The target was the cysteine-rich CPCC domain-containing protein from Alphaproteobacteria.

Target sequence: MDQFLFACPCCQFPTLSERGSYDICTICWWEDDGQDNETANQVWGGPNGPYSLARARTNFKRHGHMYDVGKGIDVVENPSRARKELLRYVDSVESAAKIELELLFRLLEKERLSR

Starting nanobody, numbered sequentially along the chain: DVQLVESGGGLVQAGGSLRLSCAASGFTFSNYGMYWGRQAPGKGREWVSGITDLRGLAAYASSVKGRFTISRDNAKNTLYLQMNNLKPEDTALYYCVKGGQYWFVGINLEAGADYWGQGTQVTVSS

The two are predicted to dock like this:
């Protein structure tokens, strides 16, 4: 693995090429505006709308993306087959707490191509 | 003052096991991703494994996958590396690395590391 990636502050999967550049995590759909643990309870407004990072984290744990149920964008509300496969893998990591990086990156690319 | 103190290194025969520990102080341990890096004689530093702050998600370099396990105990401010089935190629100075809240994966530890421990030597004899 030669690529340098940062963990998304919402889901902690290594999906961001840099922090604070408004990149969207393609797992949980948090847009990284630079919020971290110290500001997690604040609503900053911008691209993440009414969601604080803390609320986004809770939503991710419950249903795999940052939005309240039924309030997300089409990608998360009507997931492709590839996205469903990605999310099944993401859910499997929950209890095992181990990321197989090559598998993750392959699943991420398949999901990206399905959009 | 941030301090990272590694222990648990030593001389072990190939196929053996060691468990490294890193005692951390001077910062809120649970808020930061943590890493193990190593440096073999005559080589650059290499990323071995990392673990995130919130969920404890772990990732591994391909050379150690399936043999090494990273873990953390936030109540004890301690990072661990369980090393099984050790090979002579694992011989290196192993050091604990504090990341920012910017947990990362990959081979370039300098890009994301805040602080480095002094290291603990692991020597694997054949």
């Amino acid at each position: 693995m030669d690529q340098f990636l940062f963990a998304c502050p919402c889901c902690q999967f290594p999906t961001l090429s840099e922090r604070g550049s408004y990149d969207i995590c393609t797992i949980c759909w948090w847009e990284d505006d630079g919020q971290d643990n110290e500001t997690a309870n604040q609503v900053w407004g911008g691209p993440n709308g009414p969601y604080s990072l803390a609320r986004a984290r809770t939503n991710f744990k419950r249903h795999g993306h940052m939005y309240d149920v039924g309030k997300g964008i089409d990608v998360v509300e009507n997931p492709s087959r590839a996205r469903k496969e990605l999310l099944r893998y993401v859910d499997s990591v929950e209890s095992a707490a181990k990321i197989e990086l090559e598998l993750l990156f392959r699943l991420l690319e398949k999901e990206r191509l399905s959009r | 003052d941030v301090q990272l103190v590694e222990s648990g290194g030593g001389l072990v025969q190939a196929g053996g096991s060691l468990r490294l520990s890193c005692a951390a102080s001077g910062f809120t341990f649970s808020n930061y991703g943590m890493y193990w890096g190593r440096q073999a004689p005559g080589k650059g530093r290499e990323w071995v494994s990392g673990i995130t702050d919130l969920r404890g998600l772990a990732a591994y370099a391909s050379s150690v996958k399936g043999r090494f396990t990273i873990s953390r105990d936030n109540a004890k401010n301690t990072l661990y590396l369980q090393m099984n089935n050790l090979k002579p190629e694992d011989t290196a100075l192993y050091y604990c690395v504090k990341g920012g809240q910017y947990w990362f994966v990959g081979i370039n530890l300098e890009a994301g590391a805040d602080y480095w421990g002094q290291g603990t030597q692991v020597t694997v004899s054949s």

All structures and binding outcomes here were computed, and none was measured.

## Mutant 1

The binder received isoleucine in place of Asn31, methionine in place of Gly56, serine in place of Val105 and aspartate in place of Gly112. Only Val105, in CDR3, had made substantial contact, pairing backbones with target Leu5 and packing against Pro14 and Leu101. Engineered into the parent, these mutations greatly loosened predicted binding. No reliable pose emerged, though losing valine's nonpolar surface may have contributed.

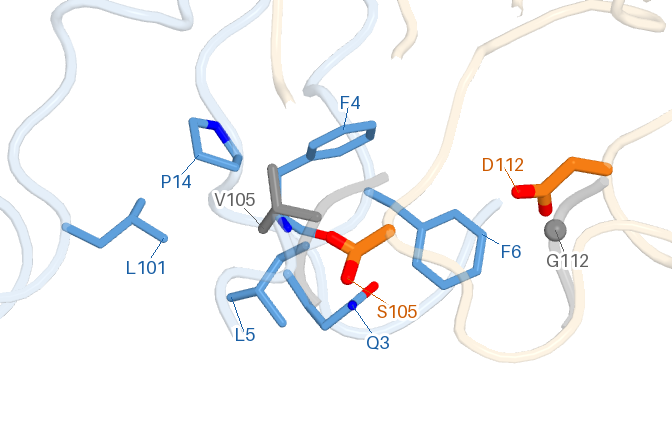
Serine replacing Val105 and aspartate replacing Gly112, with old side chains gray, new ones orange and target residues, including Leu5, Pro14 and Leu101, blue. The close-ups each come from a single predicted structure, whose polar contacts are dashed; a bond that most other predictions lack is treated as absent in the text.

## Mutant 2

CDR2 took leucine in place of Thr52 and glutamine in place of Asp53. Both originals had hydrogen-bonded to target Gln12, and Asp53 also to Asn37. The computed verdict was weaker binding. Leucine packed on target Ala7 and Gln12, while glutamine found no lasting partner, suggesting that short polar side chains suited this site better.

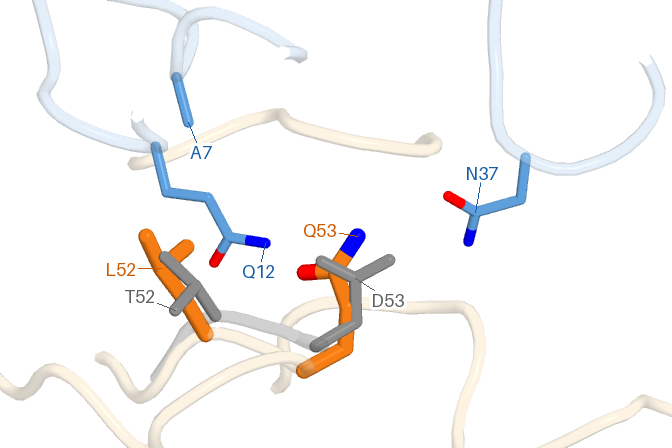
Leucine replacing Thr52 and glutamine replacing Asp53, with target Ala7, Gln12 and Asn37.

## Mutant 3

This mutant had lysine in place of Asn31, which had grazed target Asn37 and Glu38, and leucine in place of Phe104, which had rested on target Phe4. So edited, the binder was predicted to bind less strongly. Lysine formed a salt bridge with target Glu38, and leucine packed on Pro14 instead of Phe4. The exposed charge pair perhaps did not repay the altered packing.

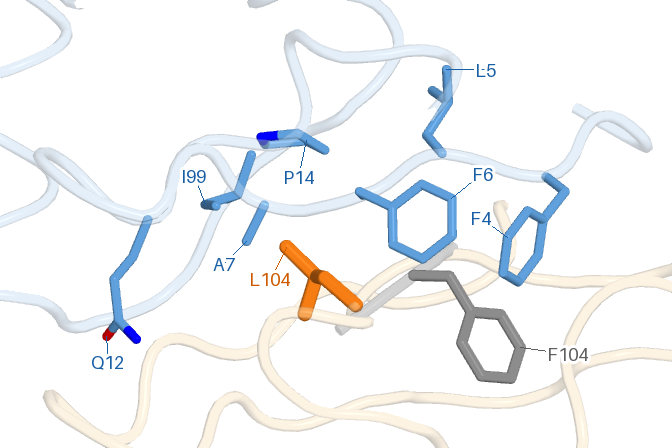
Leucine replacing Phe104, with target residues including Phe4 and Pro14.

## Mutant 4

Asparagine went in place of Gly56, at the fringe of target Gln12 and Ala97, and proline in place of Val105, the backbone partner of target Leu5. The pair underperformed the parent in the predictions. Asparagine only brushed target Ala97, and position 105 lost its contacts. Proline has no amide hydrogen and restricts the backbone, which probably disrupted the pairing.

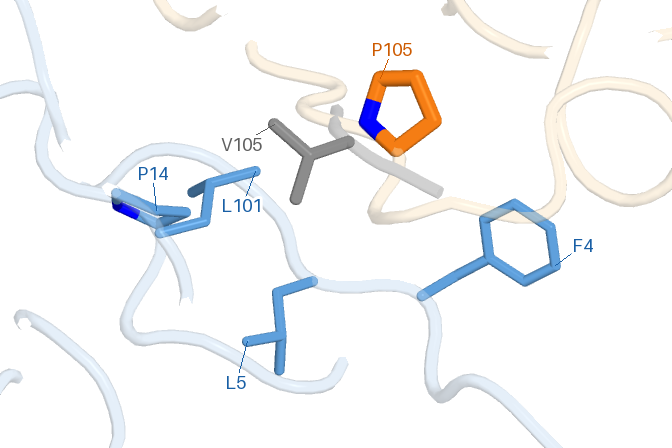
Proline replacing Val105, with target Phe4, Leu5, Pro14 and Leu101.

## Mutant 5

The binder carried isoleucine in place of Leu57 and glycine in place of Val105. Leu57 had lain against target Gln12, Phe13, Ala97 and Ile99, and Val105 against Pro14 and Leu101. Computed against the parent, the outcome was negative for binding. Isoleucine kept only target Ile99 and added Val93, while glycine retained the backbone bond to Leu5 without any packing. Poorer nonpolar coverage was the likely cost.

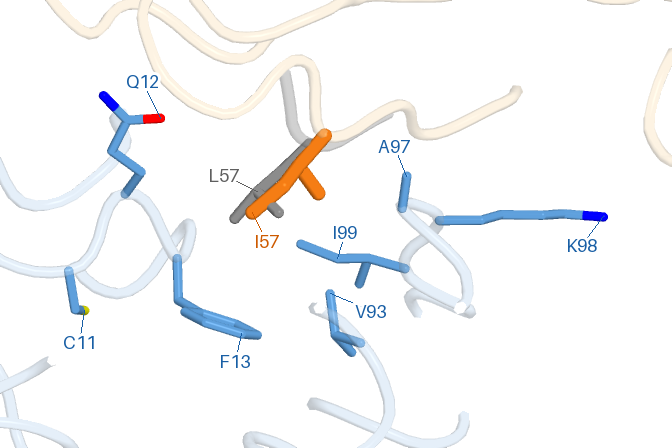
Isoleucine replacing Leu57, with target residues including Phe13, Val93, Ala97 and Ile99.

## Mutant 6

CDR2 received isoleucine in place of Leu54, which had contacted target Gln12 and Arg57, and asparagine in place of the peripheral Gly56. CDR3 received phenylalanine in place of Tyr102, which had touched target Phe6 and Arg19, and glycine in place of Trp103, which had paired backbones with Ala7 and packed on Pro14. Predicted binding improved, and this mutant became the parent.

Phe102 took over the backbone bond to target Ala7 and packed on Pro9, Arg19, Asp36 and Asn37, while Gly103 made little contact. Ile54 still held target Gln12, and Asn56 met Ala96. Removing the bulky tryptophan may have let CDR3 reseat itself, although no mutation was tested alone.

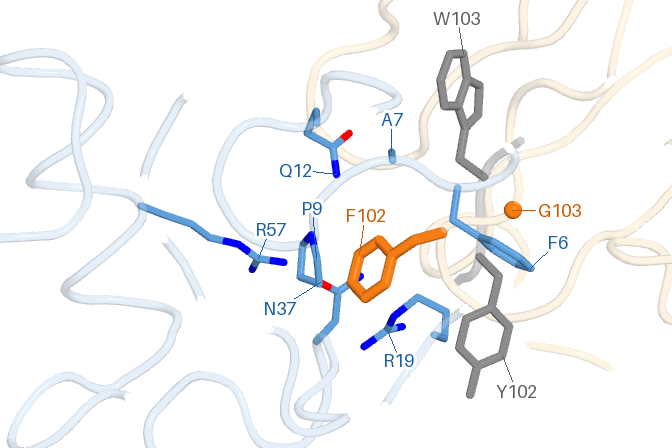
Phenylalanine replacing Tyr102 and glycine replacing Trp103, with target residues including Ala7, Pro9 and Arg19.

## Mutant 7

The mutations were alanine in place of Asp53, serine in place of Ile54, isoleucine in place of Phe102 and leucine in place of Phe104. The first two residues had gripped target Gln12, Phe102 had covered the surface around Ala7, and Phe104 now lay on Pro14 and Ile99. Introduced into the parent, the set sharply loosened predicted binding. The complex could not be modelled reliably, plausibly because both loops lost anchors together.

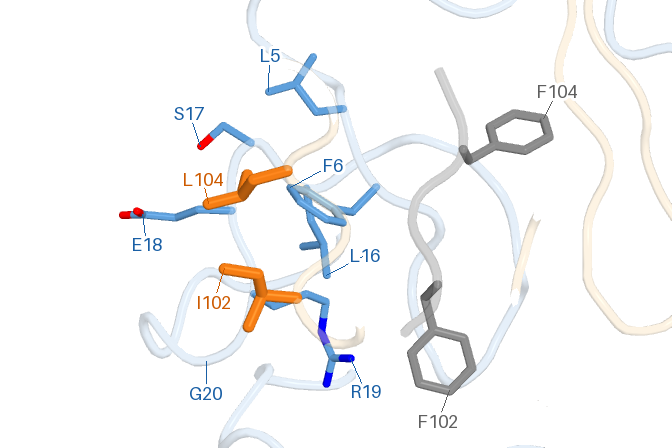
Isoleucine replacing Phe102 and leucine replacing Phe104, laid onto the parent's pose, with target residues including Leu5, Phe6 and Arg19.

## Mutant 8

Arginine went in place of Asn56, which had packed on target Ala96. CDR3 took leucine in place of Gly103, alanine in place of Gly106 and methionine in place of Asn108, all of which had skimmed target Leu5. The modelled verdict was that binding worsened. Leu103 reached target Phe6, but the other replacements made little or no contact, and binder Val105 and Ile107 lost packing. The added bulk may have displaced the loop.

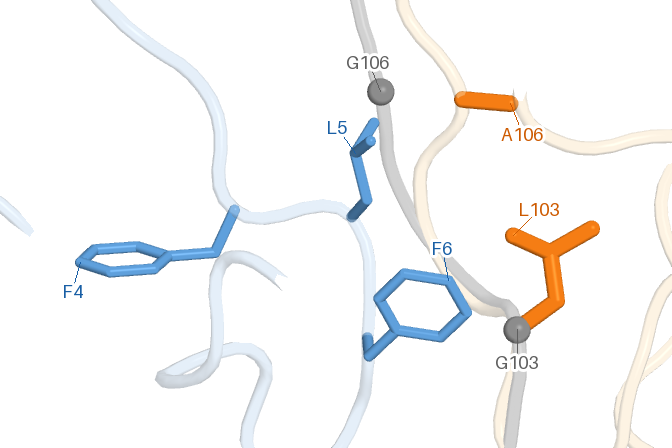
Leucine replacing Gly103 and alanine replacing Gly106, with target Phe4, Leu5 and Phe6.

## Mutant 9

This mutant had lysine in place of Leu57, tyrosine in place of Gln101, glutamine in place of Gly103 and valine in place of Ile107. Leu57 had packed on target Gln12, Phe13 and Ile99, Gln101 had contacted Arg19 and Asp36, and Ile107 had touched Met1 and Asp2; Gly103 had scarcely engaged. With these changes, the binder was expected to bind far less strongly. No dependable pose was found. Placing a charge against the target's nonpolar Phe13 and Ile99 was one possible cause.

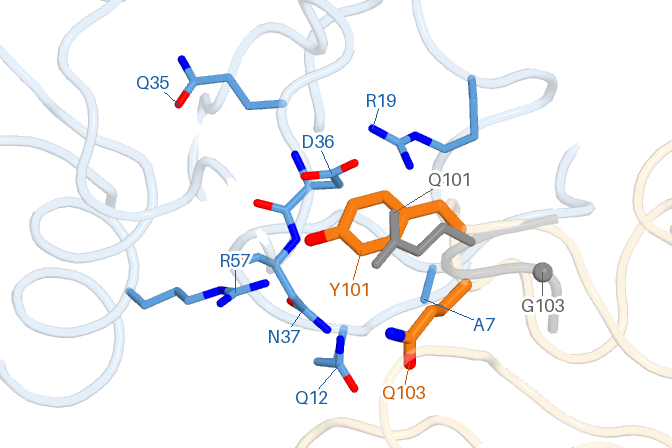
Tyrosine replacing Gln101 and glutamine replacing Gly103, laid onto the parent's pose, with target residues including Arg19, Asp36 and Asn37.

## Mutant 10

The binder received phenylalanine in place of Ile54, glutamate in place of Arg55, isoleucine in place of Leu57 and leucine in place of Phe104. The three CDR2 residues had surrounded target Gln12, with Arg55 also bonding to the backbones of Cys11, Val93 and Ala96, while Phe104 had covered Pro14 and Ile99. The set fell far below the parent in the predictions, leaving no credible pose. Glutamate could not donate arginine's side-chain hydrogen bonds and may have been repelled by target Glu94.

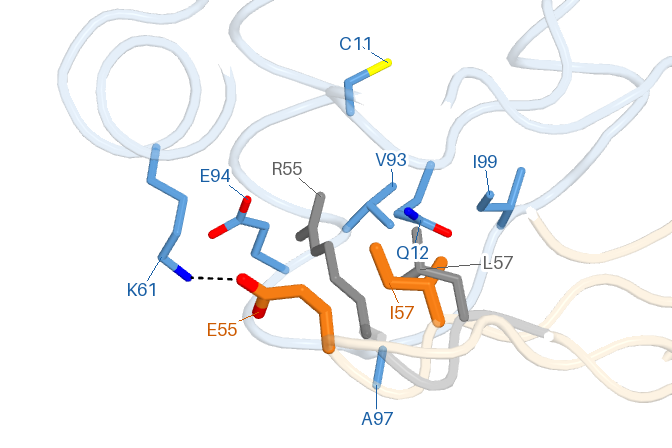
Isoleucine replacing Leu57 and glutamate replacing Arg55, with target residues including Cys11, Gln12, Glu94 and Ile99.

## Mutant 11

CDR3 took proline in place of Gln101, alanine in place of Phe104, alanine in place of Gly106 and serine in place of Ile107. Gln101 had engaged target Arg19 and Asp36, Phe104 had held Leu5, Pro14 and Ile99, and the other two had lain by the target's N-terminal stretch. The computed outcome was positive for binding, and the mutant became the parent.

The pose shifted, and of the replacements only Ala104 made steady contact, with target Phe4. Binder Phe102 gave up target Pro9, Arg19 and its backbone bond to Ala7, moving onto Pro14 and Ile99. Shrinking residue 104 probably vacated this hydrophobic patch for the other ring, though the accompanying mutations may also have helped.

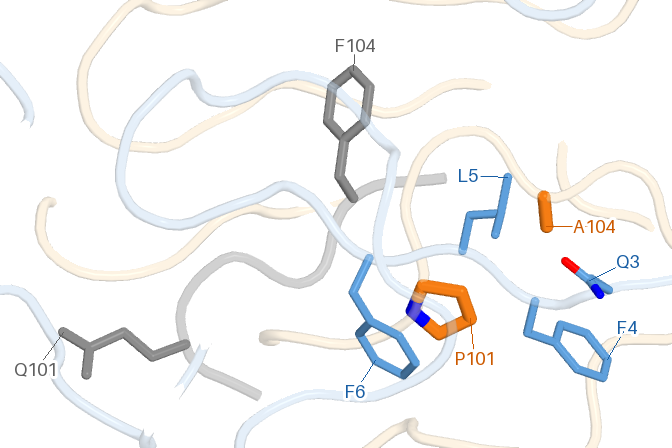
Alanine replacing Phe104 and proline replacing Gln101, with the old binder laid onto the new pose beside target Phe4, Leu5 and Phe6.

## Mutant 12

Valine went in place of Ser107 and proline in place of Leu109, two CDR3 residues without lasting target contacts. Modelled binding improved, and both mutations were carried forward. Neither new residue engaged the target, but binder Phe102 gained packing on target Leu101. The effect was presumably indirect, perhaps through a stiffer loop.

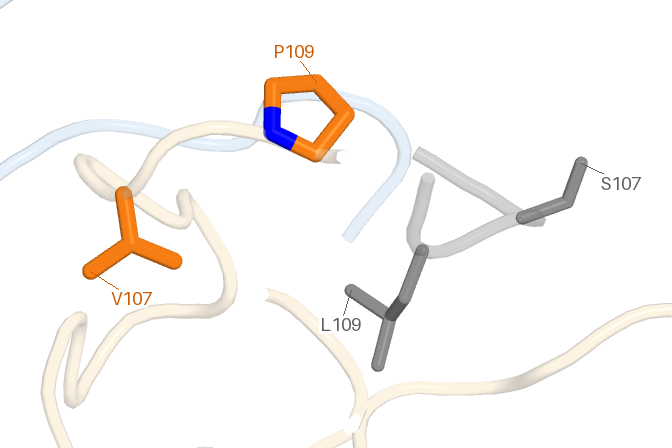
Proline replacing Leu109 and valine replacing Ser107, with the old binder laid onto the new pose and no target residue near enough to draw.

## Mutant 13

The mutations were asparagine in place of Ile54, isoleucine in place of Asn56, glutamate in place of Phe102 and asparagine in place of Ala104. Ile54 had packed on target Gln12 and Arg57, Phe102 on Ala7, Pro14, Ile99 and Leu101, and Ala104 on Phe4, Leu5 and Phe6; Asn56 was marginal. Built into the parent, they greatly weakened predicted binding. No trustworthy pose remained, probably because three nonpolar packing residues had turned polar or charged.

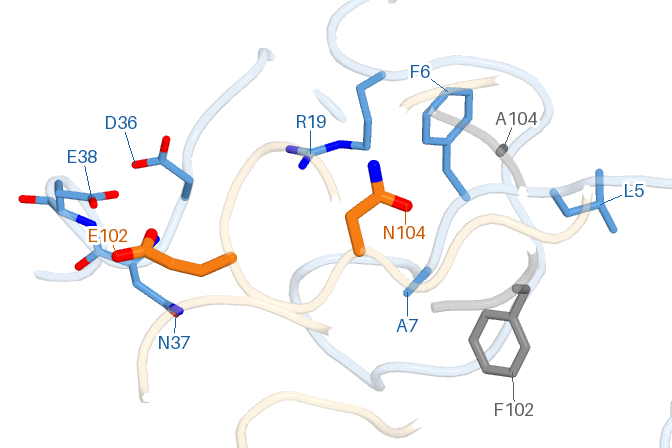
Glutamate replacing Phe102 and asparagine replacing Ala104, laid onto the parent's pose, with target residues including Leu5, Phe6 and Ala7.

## Mutant 14

The binder carried threonine in place of Asn31, which now bonded to and packed on target Asn37, and methionine in place of Val105, which now only grazed Phe6. The computed verdict was much weaker binding. Both replacements made only glancing contact in a shifted pose, where binder Trp47 left target Phe4 and binder Phe102 left Ile99 and Leu101. Valine may have been supporting the loop's shape, though the lost bond to Asn37 could also have mattered.

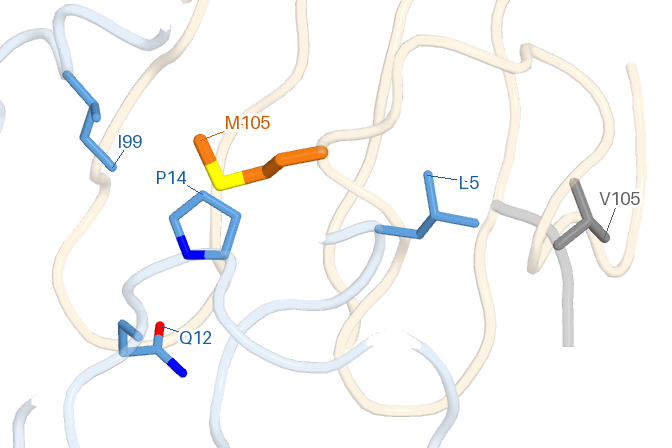
Methionine replacing Val105, with the old binder laid onto the new pose beside target Leu5, Gln12, Pro14 and Ile99.

## Mutant 15

CDR2 received isoleucine in place of Thr52 and glutamate in place of Asp53, the hydrogen-bond partners of target Gln12 and, for Asp53, Asn37. So altered, the binder was predicted to bind far less strongly, and no pose could be assigned with confidence. Isoleucine lacked the hydroxyl, and glutamate kept the charge but added length, so this network seemed to need precise geometry.

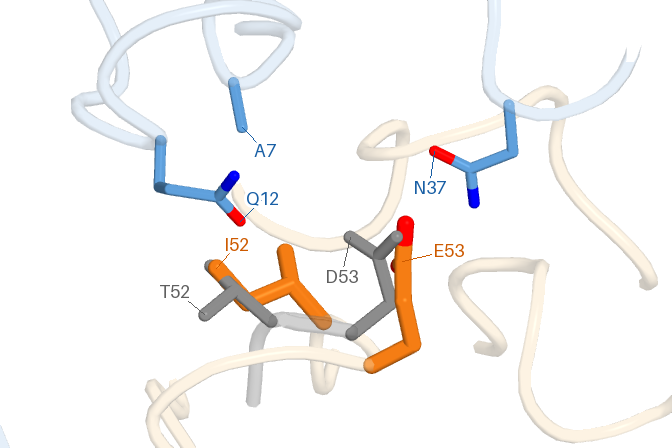
Isoleucine replacing Thr52 and glutamate replacing Asp53, with target Ala7, Gln12 and Asn37.

## Mutant 16

This mutant had leucine in place of Ile54, isoleucine in place of Leu57, asparagine in place of Phe102 and alanine in place of Gly103. Ile54 had contacted target Gln12 and Arg57, Leu57 had covered Phe13, Val93, Ala97 and Ile99, and Phe102 had occupied the patch around Pro14; Gly103 had brushed Phe4. The set greatly underperformed the parent in the predictions.

In a shifted pose, Leu54 kept the same contacts, but Ile57 retained only target Ile99, Asn102 packed only on Pro9, and Ala103 hardly touched the target. The loss of hydrophobic packing at binder positions 57 and 102 was the likeliest reason.

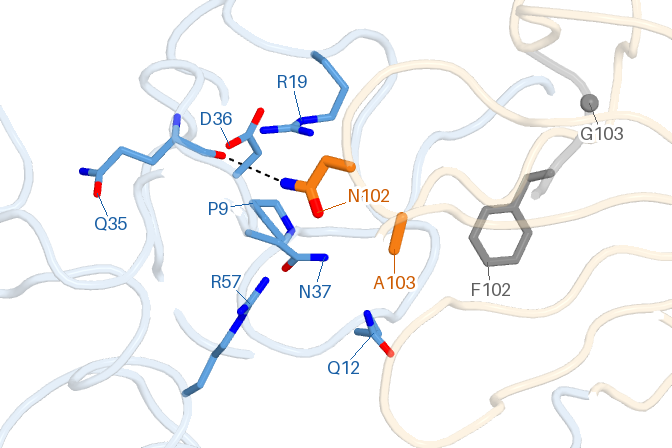
Asparagine replacing Phe102 and alanine replacing Gly103, with the old binder laid onto the new pose beside target residues including Pro9, Gln12 and Asn37.

## What the target favored

The best design was mutant 12, which combined the changes from mutants 6, 11 and 12. It was predicted to bind far better than the starting nanobody, with a confidently modelled interface.

Final sequence: DVQLVESGGGLVQAGGSLRLSCAASGFTFSNYGMYWGRQAPGKGREWVSGITDIRNLAAYASSVKGRFTISRDNAKNTLYLQMNNLKPEDTALYYCVKGGPFGAVAVNPEAGADYWGQGTQVTVSS

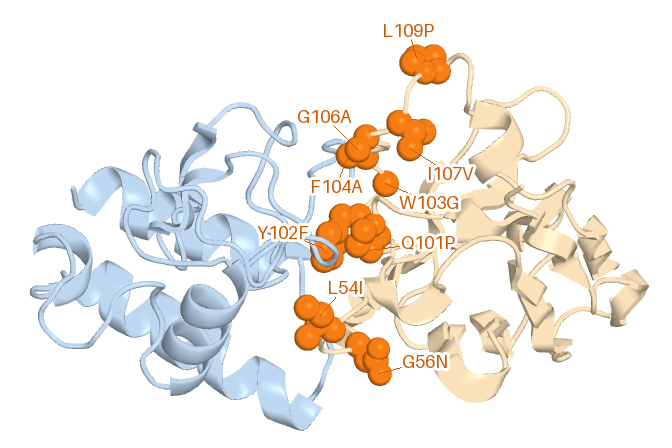
The final complex, with the target pale blue, the binder pale orange and side chains that differ from the start as orange spheres.

The predictions favored short polar side chains, Thr52 and Asp53, at target Gln12, with binder Asp53 and Asn31 also bonding to target Asn37. Nearby, binder Ile54 and Arg55 packed on target Gln12, and binder Leu57 covered the nonpolar surface around target Phe13 and Ile99. Binder Ala58 paired backbones with target Ala97 and Ile99, and binder Lys65 formed a salt bridge with target Glu100, though neither was varied.

In CDR3, the predictions favored an aromatic ring at 102 against target Pro14, Ile99 and Leu101, followed by small residues at 103 and 104 and valine at 105. They disfavored longer side chains at binder positions 52 and 53, isoleucine or lysine at 57, an acidic residue at 55, and polar residues at 54, 102 or 104. Because mutations always came in groups, each of these preferences remained an inference.